# Shaping a minibinder against endoribonuclease YbeY

A glutamine in a loop borders a helical patch of leucines, alanines and acidic side chains on our target, endoribonuclease YbeY from Desulfomicrobiaceae. We begin with a 66-residue helical minibinder. Every structure here, and every rise, fall or standstill in binding, is computed rather than measured.

Target sequence: MDIIVDTFADPRLPFSPSELADLVRCLARTLQISLHGLVVRITHDQEMAELHARFAGGLGPTNVLSFPTDDPGRLGDLVLSADTVAREAELYLQPFRAYAARLVAHGLLHLAGLPHGPEMDALTDLAVAQCVAEVPGFAWGEP

Starting binder: SMTDKERTRRIIEQLLEFIRAADDPETALSAAKRDAMERLLAILLGDEENAGLTFRERVERALDVL

Here is the predicted structure of the unmutated complex.
Amino acid sequence: MDIIVDTFADPRLPFSPSELADLVRCLARTLQISLHGLVVRITHDQEMAELHARFAGGLGPTNVLSFPTDDPGRLGDLVLSADTVAREAELYLQPFRAYAARLVAHGLLHLAGLPHGPEMDALTDLAVAQCVAEVPGFAWGEP
Amino acid sequence: SMTDKERTRRIIEQLLEFIRAADDPETALSAAKRDAMERLLAILLGDEENAGLTFRERVERALDVL
Repeated sequence: MDIIVDTFADPRLPFSPSELADLVRCLARTLQISLHGLVVRITHDQEMAELHARFAGGLGPTNVLSFPTDDPGRLGDLVLSADTVAREAELYLQPFRAYAARLVAHGLLHLAGLPHGPEMDALTDLAVAQCVAEVPGFAWGEP
Repeated sequence: SMTDKERTRRIIEQLLEFIRAADDPETALSAAKRDAMERLLAILLGDEENAGLTFRERVERALDVL
């Protein structure tokens, strides 16, 4: 099993669990990351704030947390707050789908142990542009 | 294990496969993909080489250095 998507019904989520899984597979394939034993969970600010404090020593919610693992059979876990992602997408004037895809891509790179920097940011933007266009539920929406 | 350079090369090659039949890869790319590729080419090639070649030539040169 390559991926588990753990989410809940939320009108702000413009994609199904299977569309999110397909997006993650596209991003991993495009970024040349082996996808195995990944959990992607969508949650709210309350749970995110608890996770952020408990596992990262932070205050309040954040957009994404990545949880690497010592198990070589698992890539790890990504947790996103729908509340924070929605606020930041609006703040940065980005479509929710594209912003969420960018956060997922950055999370995958972190779990894979890949460095941050301008080159990796450009590669991430290429992968997001490809996969938002390729996965039907992530195509540019219009009303 | 795969190096960061080998990974970058494979990503660029994979993206170009989707537009291989196009006569002009630059025009076949969406604005978002083109902008990201231009940033990547600037990082990989430096100012003078990046500015002095066609888009296809710059992609080919970047693949050679990776």

Substitutions are always in the binder. Residues with three-letter names belong to the target unless marked as the binder's.

## Mutant 1

Problem: Threonine 8 hydrogen-bonds to Glu119, leucine 15 touches Leu126 and Gln130, and leucine 40 meets Glu119, Ala122 and Leu123. If we change threonine 8 to histidine, leucine 15 to phenylalanine and leucine 40 to glutamate, which way does predicted binding move?

Solution: Sharply downward, with no reliable pose. An acid facing Glu119 and nonpolar side chains is a plausible cause, though the substitutions are not tested separately.

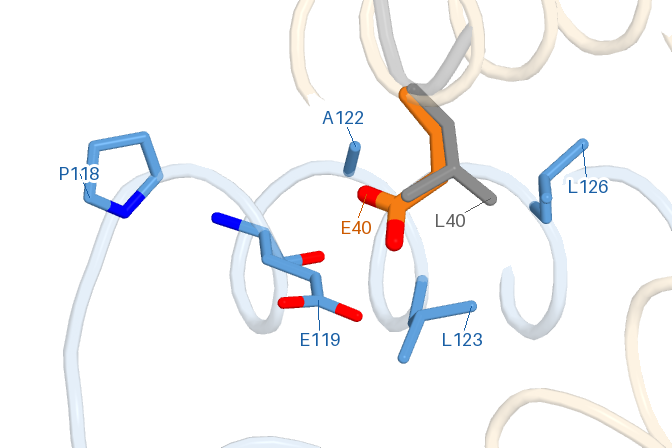
Leucine 40 to glutamate near Glu119, Ala122 and Leu123, with old side chains gray, new ones orange and target residues blue. Only one of the repeated predictions is pictured each time, with dashes for its possible hydrogen bonds; the text follows the consensus of the predictions, so the two can differ.

## Mutant 2

Problem: Arginine 7 hydrogen-bonds to the backbone of Leu31 and Gln32, and threonine 8 to Glu119. Is arginine 7 to phenylalanine, with threonine 8 to tyrosine, a predicted gain, loss or neutral change?

Solution: A loss. The binder adopts a different pose, with both rings near Ser16. Losing the original hydrogen bonds may release the first helix.

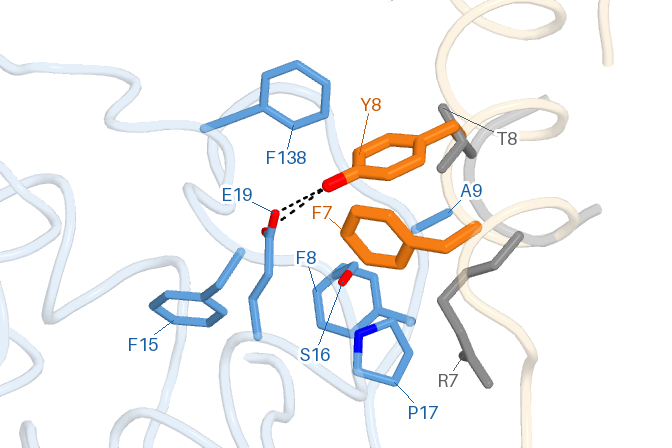
Arginine 7 to phenylalanine and threonine 8 to tyrosine near target Phe15, Ser16 and Phe138.

## Mutant 3

Problem: Phenylalanine 18 rests on Gln130, while valine 59 has no lasting target contact. Could phenylalanine 18 to arginine and valine 59 to glycine weaken the modelled interaction?

Solution: Unlikely; they should strengthen it, and this becomes the running best. The arginine only grazes Gln130, and binder Ile11 leaves Leu123, so the contacts do not explain the gain.

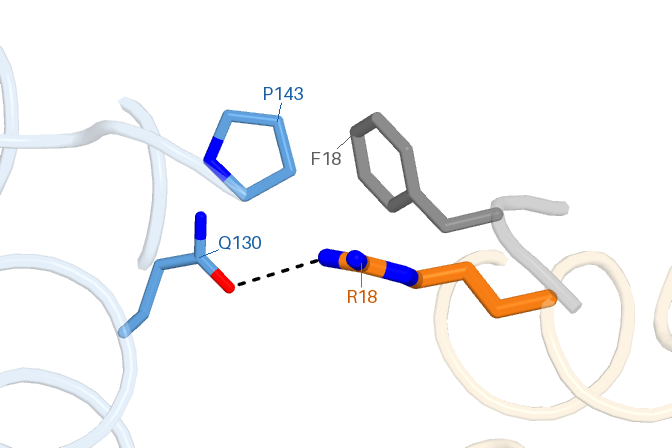
Phenylalanine 18 to arginine near Gln130 and Pro143.

## Mutant 4

Problem: Threonine 8 bonds to Glu119. Lysine 33 lies against Leu126 and Ala129 and hydrogen-bonds to Gln130. Are threonine 8 to lysine and lysine 33 to alanine likely to reinforce the modelled interaction?

Solution: No, they badly undermine it, and no dependable pose emerges. Disturbing polar contacts on two helices at once may be responsible.

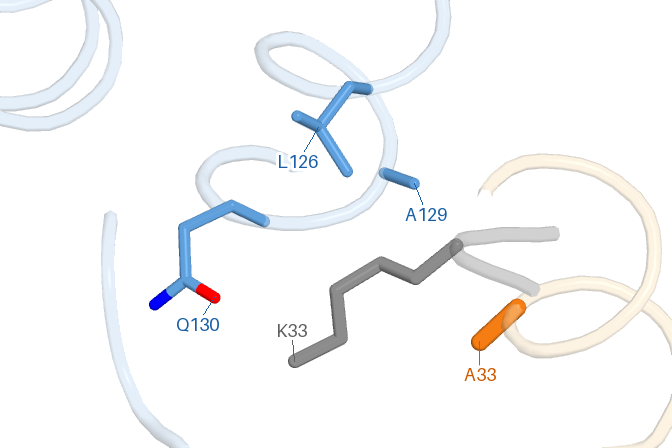
Lysine 33 to alanine beside Leu126, Ala129 and Gln130.

## Mutant 5

Problem: Take threonine 8 to lysine and lysine 33 to alanine again, and add glutamate 13 to arginine, at a position without steady target contact. Is this a poorer predicted binder than the running best?

Solution: Yes, far poorer. The new lysine forms a salt bridge with Glu119, but the pose shifts, the Gln130 hydrogen bond goes, and binder Arg7 loses Leu31. One new bridge seemingly cannot compensate.

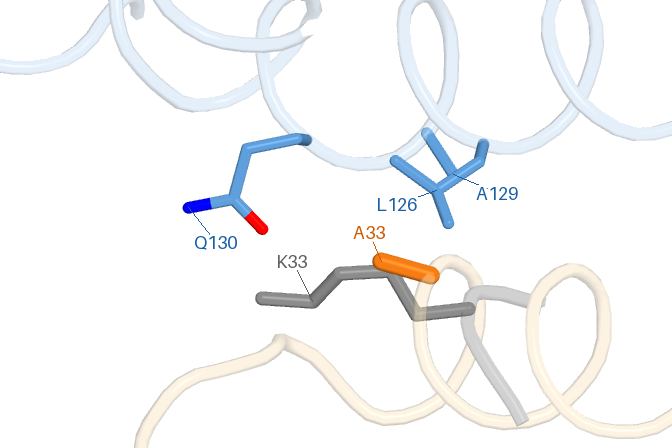
Lysine 33 to alanine near Leu126, Ala129 and Gln130.

## Mutant 6

Problem: Leucine 15 contacts Leu126, and leucine 40 contacts Glu119. With leucine 15 to alanine and leucine 40 to isoleucine, is the mutant predicted to outperform the running best?

Solution: No, it falls far short and finds no convincing pose. Both positions stay nonpolar, which suggests that size and shape also matter.

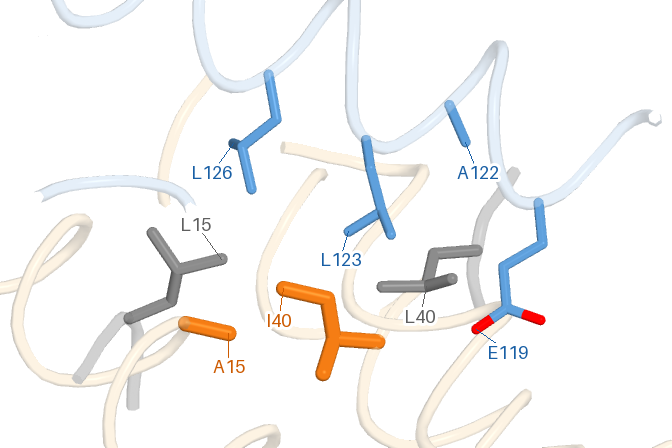
Leucine 15 to alanine and leucine 40 to isoleucine near Glu119, Leu123 and Leu126.

## Mutant 7

Problem: Arginine 7 bonds to the Leu31 backbone, and lysine 33 to Gln130. If the running best acquires arginine 7 to proline and lysine 33 to methionine, where does predicted binding go?

Solution: Steeply down. The pose shifts, the proline makes no steady contact, and the methionine only brushes Leu126 and Gln130. Proline cannot donate arginine's hydrogen bond and may distort the helix.

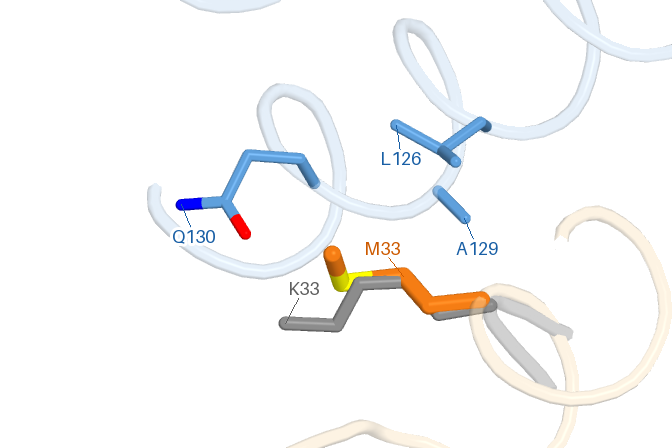
Lysine 33 to methionine near Leu126, Ala129 and Gln130.

## Mutant 8

Problem: Arginine 7 lies along Leu31, Gln32 and Ile33. Arginine 39 touches Ala122 and forms a salt bridge with Asp125. How would you label arginine 7 to histidine plus arginine 39 to phenylalanine: gain, loss or neutral?

Solution: A large predicted loss, without a trustworthy pose. Histidine probably lacks the reach for the loop, and phenylalanine cannot pair with an acid.

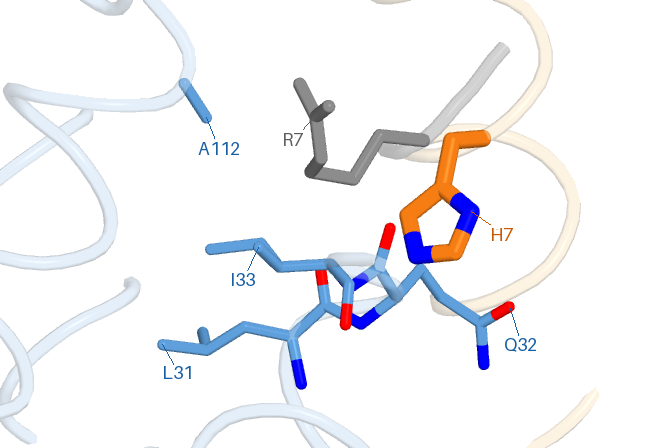
Arginine 7 to histidine near Leu31, Gln32 and Ile33.

## Mutant 9

Problem: Lysine 33 bonds to Gln130, while glutamate 13 and leucine 41 make no steady target contact. Could glutamate 13 to arginine, lysine 33 to alanine and leucine 41 to phenylalanine weaken predicted binding?

Solution: Unlikely; they should strengthen it, and all three carry forward. The alanine skims the target, and the other two stay clear. Binder Arg7 loses its Leu31 hydrogen bond, but binder Ile11 now meets Leu123 and binder Met37 meets Leu126. Better nonpolar packing may explain the gain, and the Gln130 bond appears dispensable here.

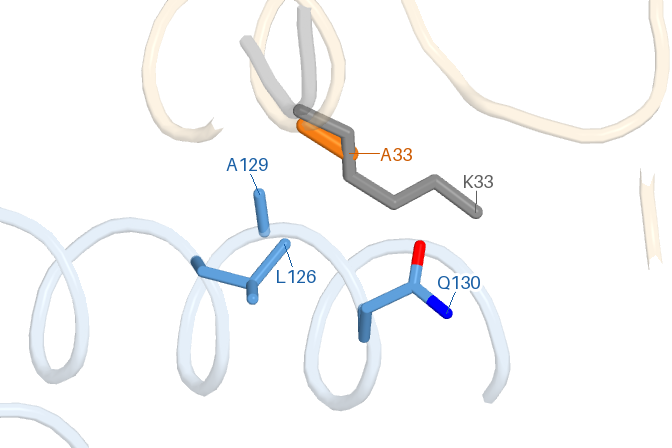
Lysine 33 to alanine facing Leu126, Ala129 and Gln130.

## Mutant 10

Problem: Arginine 39 pairs with Asp125, and leucine 40 lightly touches Glu119, Ala122 and Leu123. Would arginine 39 to serine and leucine 40 to lysine reinforce the modelled interaction?

Solution: No, they severely undermine it, leaving no reliable pose. Serine cannot form the salt bridge, and lysine may bring its charge too close to nonpolar surface.

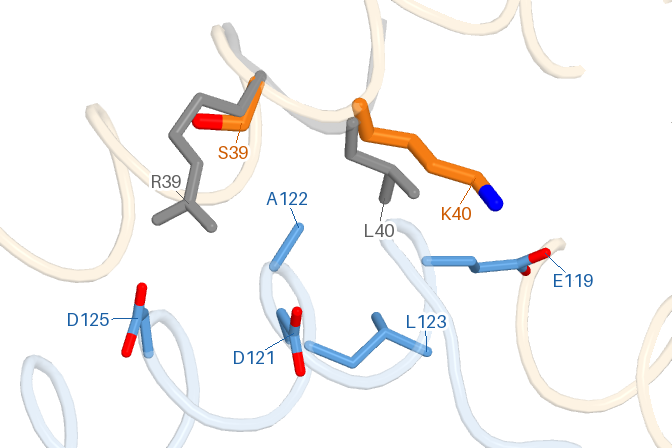
Arginine 39 to serine and leucine 40 to lysine near Glu119, Leu123 and Asp125.

## Mutant 11

Problem: Arginine 7 bonds to the Gln32 backbone, alanine 36 sits against Asp125 and Leu126, and arginine 39 pairs with Asp125. Do arginine 7 to glutamate, alanine 36 to proline and arginine 39 to glutamate make a poorer predicted binder?

Solution: Yes, much poorer. The pose shifts and position 7 loses its backbone bond. The proline keeps alanine's contacts, though it may strain the helix, and binder Glu39 probably repels nearby Asp125.

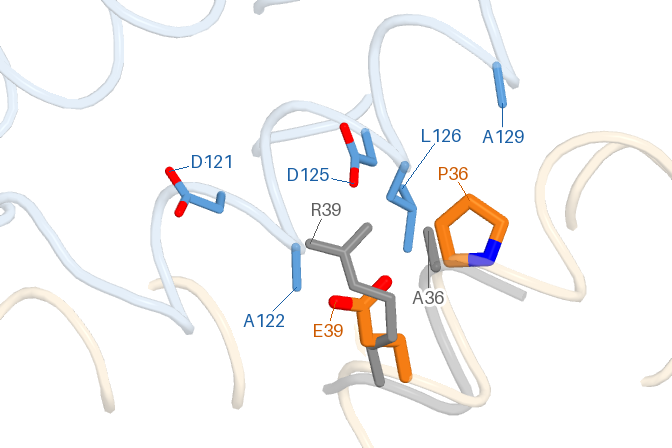
Alanine 36 to proline and arginine 39 to glutamate near Asp125 and Leu126.

## Mutant 12

Problem: Leucine 29 grazes Gln130, alanine 33 grazes Leu126, Ala129 and Gln130, and leucine 40 grazes Glu119, Ala122 and Leu123. Should leucine 29 to valine, alanine 33 to aspartate and leucine 40 to phenylalanine outperform the running best?

Solution: No, the mutant is predicted to do far worse, with no credible pose. Even light contacts may leave little room for a charge or a ring.

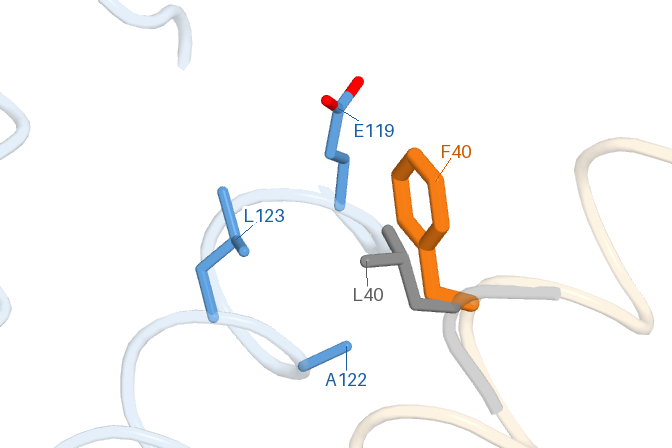
Leucine 40 to phenylalanine near Glu119, Ala122 and Leu123.

## Mutant 13

Problem: Arginine 10 leans on Gln32, glutamine 14 hydrogen-bonds to it, and isoleucine 43 touches Pro118. Given arginine 10 to phenylalanine, glutamine 14 to threonine and isoleucine 43 to histidine, which way does predicted binding move?

Solution: Far downward. Both rings keep the old contacts, and the histidine adds Glu119. Threonine appears too short to reach Gln32, so that lost bond is one suspect.

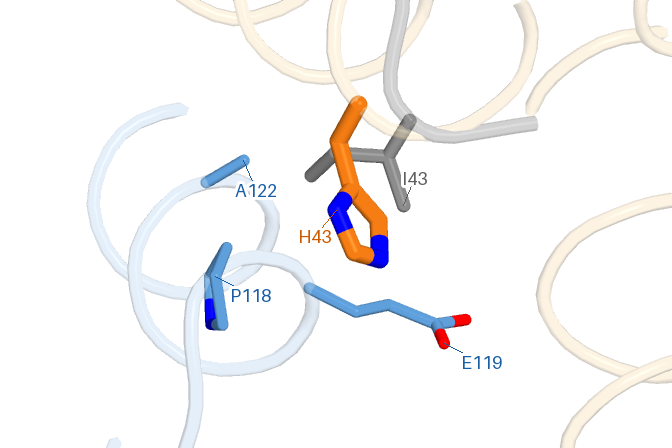
Isoleucine 43 to histidine near Pro118, Glu119 and Ala122.

## Mutant 14

Problem: Arginines 7 and 10 both engage Gln32, and in the running best arginine 18 pairs with Glu134. Do arginine 7 to valine, arginine 10 to tyrosine and arginine 18 to lysine give a predicted gain, a loss or neither?

Solution: A heavy loss, and the pose is uncertain. Lysine preserves the charge at 18, so the likelier trouble is at the loop, where valine's side chain cannot hydrogen-bond.

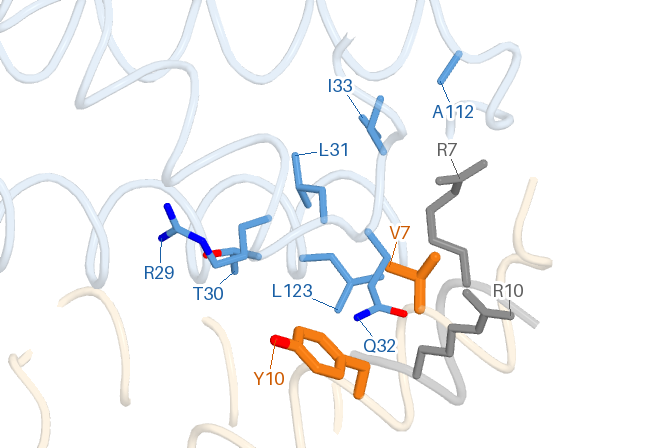
Arginine 7 to valine and arginine 10 to tyrosine near Leu31, Gln32 and Ile33.

## Mutant 15

Problem: Alanine 32 just reaches Ala129, and leucine 40 skims Glu119, Ala122 and Leu123. Could alanine 32 to lysine and leucine 40 to glutamine weaken the modelled interaction?

Solution: Yes, greatly, and no reliable pose remains. Both put polar groups beside largely nonpolar surface, which may be costly. Every replacement of leucine 40 so far accompanies a steep drop, though none is tested alone.

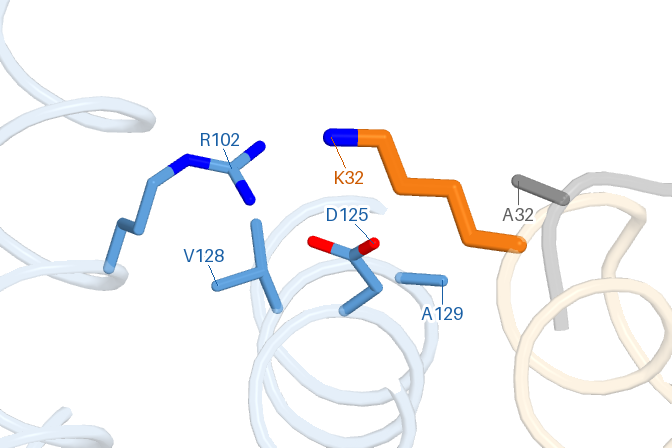
Alanine 32 to lysine near Asp125, Val128 and Ala129.

## Mutant 16

Problem: Threonine 8 hydrogen-bonds to Glu119, and leucine 15 rests on Leu126. Are threonine 8 to lysine and leucine 15 to valine likely to reinforce predicted binding?

Solution: Yes, and both enter the running best. The lysine forms a salt bridge with Glu119, the valine touches Leu126 lightly, and binder Gln14 gains a bond to the Thr30 backbone. The same lysine appears in mutants 4 and 5, which fare badly, so any benefit probably depends on the surrounding residues.

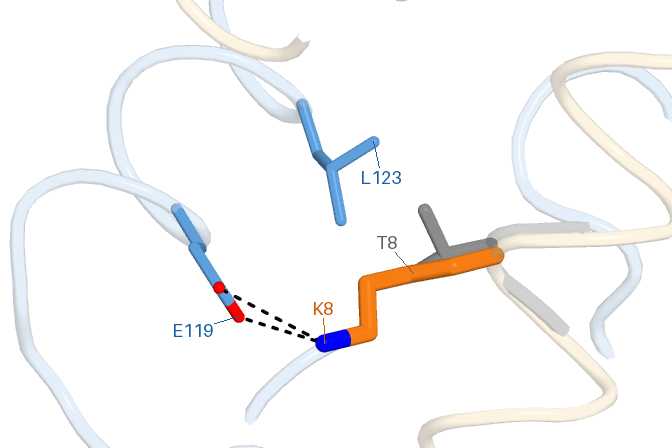
Threonine 8 to lysine near Glu119 and Leu123.

## Mutant 17

Problem: Arginine 39 pairs with Asp125, and leucine 44 brushes Glu119. Do arginine 39 to glutamate and leucine 44 to phenylalanine give a poorer predicted binder than the running best?

Solution: Yes, by a wide margin. The ring settles against Glu119, but the glutamate sits close to Asp125, and binder Gln14 loses its Gln32 bond. As in mutant 11, repulsion likely replaces attraction.

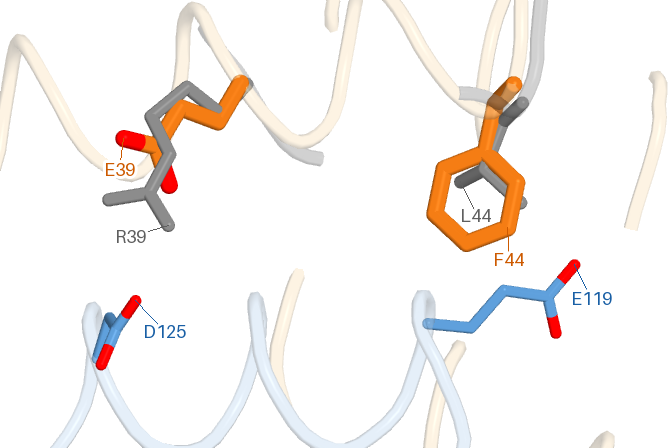
Arginine 39 to glutamate and leucine 44 to phenylalanine near Asp125 and Glu119.

## Mutant 18

Problem: Arginine 18 now only grazes Gln130, and alanine 32 grazes Ala129. Is arginine 18 to leucine, with alanine 32 to glutamate, expected to outperform the running best?

Solution: No, it underperforms. The glutamate still skims Ala129, but the pose shifts and the leucine lands on Thr30 and Gln32. Binder Arg7 loses its hold on Leu31 and Gln32, which may account for the decline.

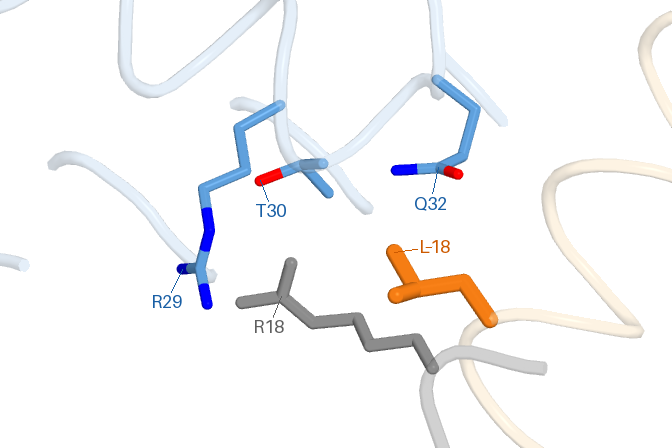
Arginine 18 to leucine near Arg29, Thr30 and Gln32.

## Mutant 19

Problem: Lysine 8 pairs with Glu119, and arginine 10 lies against Gln32. If the running best acquires lysine 8 to arginine and arginine 10 to phenylalanine, where does predicted binding go?

Solution: Down. Both positions keep their partners, but binder Arg7 moves its backbone bond from Gln32 to Leu31, and binder Ile11 leaves Gln32. The fit at the loop may suffer, though the contacts give no clear answer.

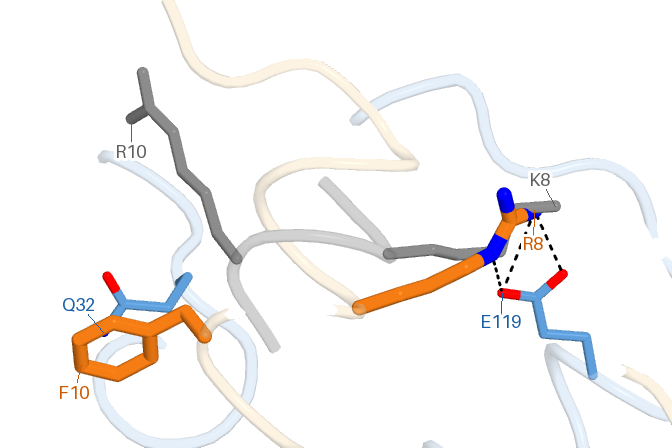
Lysine 8 to arginine and arginine 10 to phenylalanine near Glu119 and Gln32.

## What this target wants

The overall best is mutant 16, which also carries the substitutions of mutants 3 and 9. It is predicted to bind far better than the start, with a confidently modelled interface.

Final binder: SMTDKERKRRIIRQVLERIRAADDPETALSAAARDAMERLFAILLGDEENAGLTFRERGERALDVL

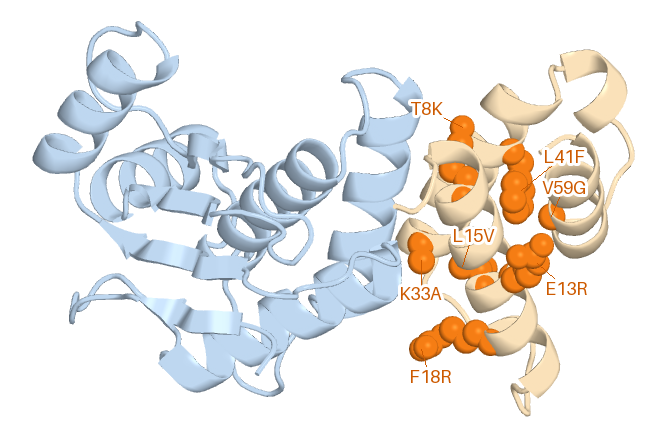
The final complex, with the target pale blue, the binder pale orange and side chains that differ from the start as orange spheres.

On the binder's first helix, the predictions favor long polar side chains facing the target loop: arginine 7 bonding to its backbone, arginine 10 against Gln32, and glutamine 14 bonding to Gln32 and the Thr30 backbone. Isoleucine 11 supplies nonpolar packing on Leu31 and Leu123, and lysine 8 pairs with Glu119 in this setting.

On the second helix, they favor arginine 39 opposite Asp125, surrounded by nonpolar side chains: a small alanine 36 and methionine 37 on Leu126, leucine 40 by Glu119, and isoleucine 43 on Pro118.

They disfavor an acid at 39, prolines in these helices, shortening glutamine 14, and replacing arginine 7 or leucine 40. Because every mutant combines substitutions, each of these preferences remains an inference.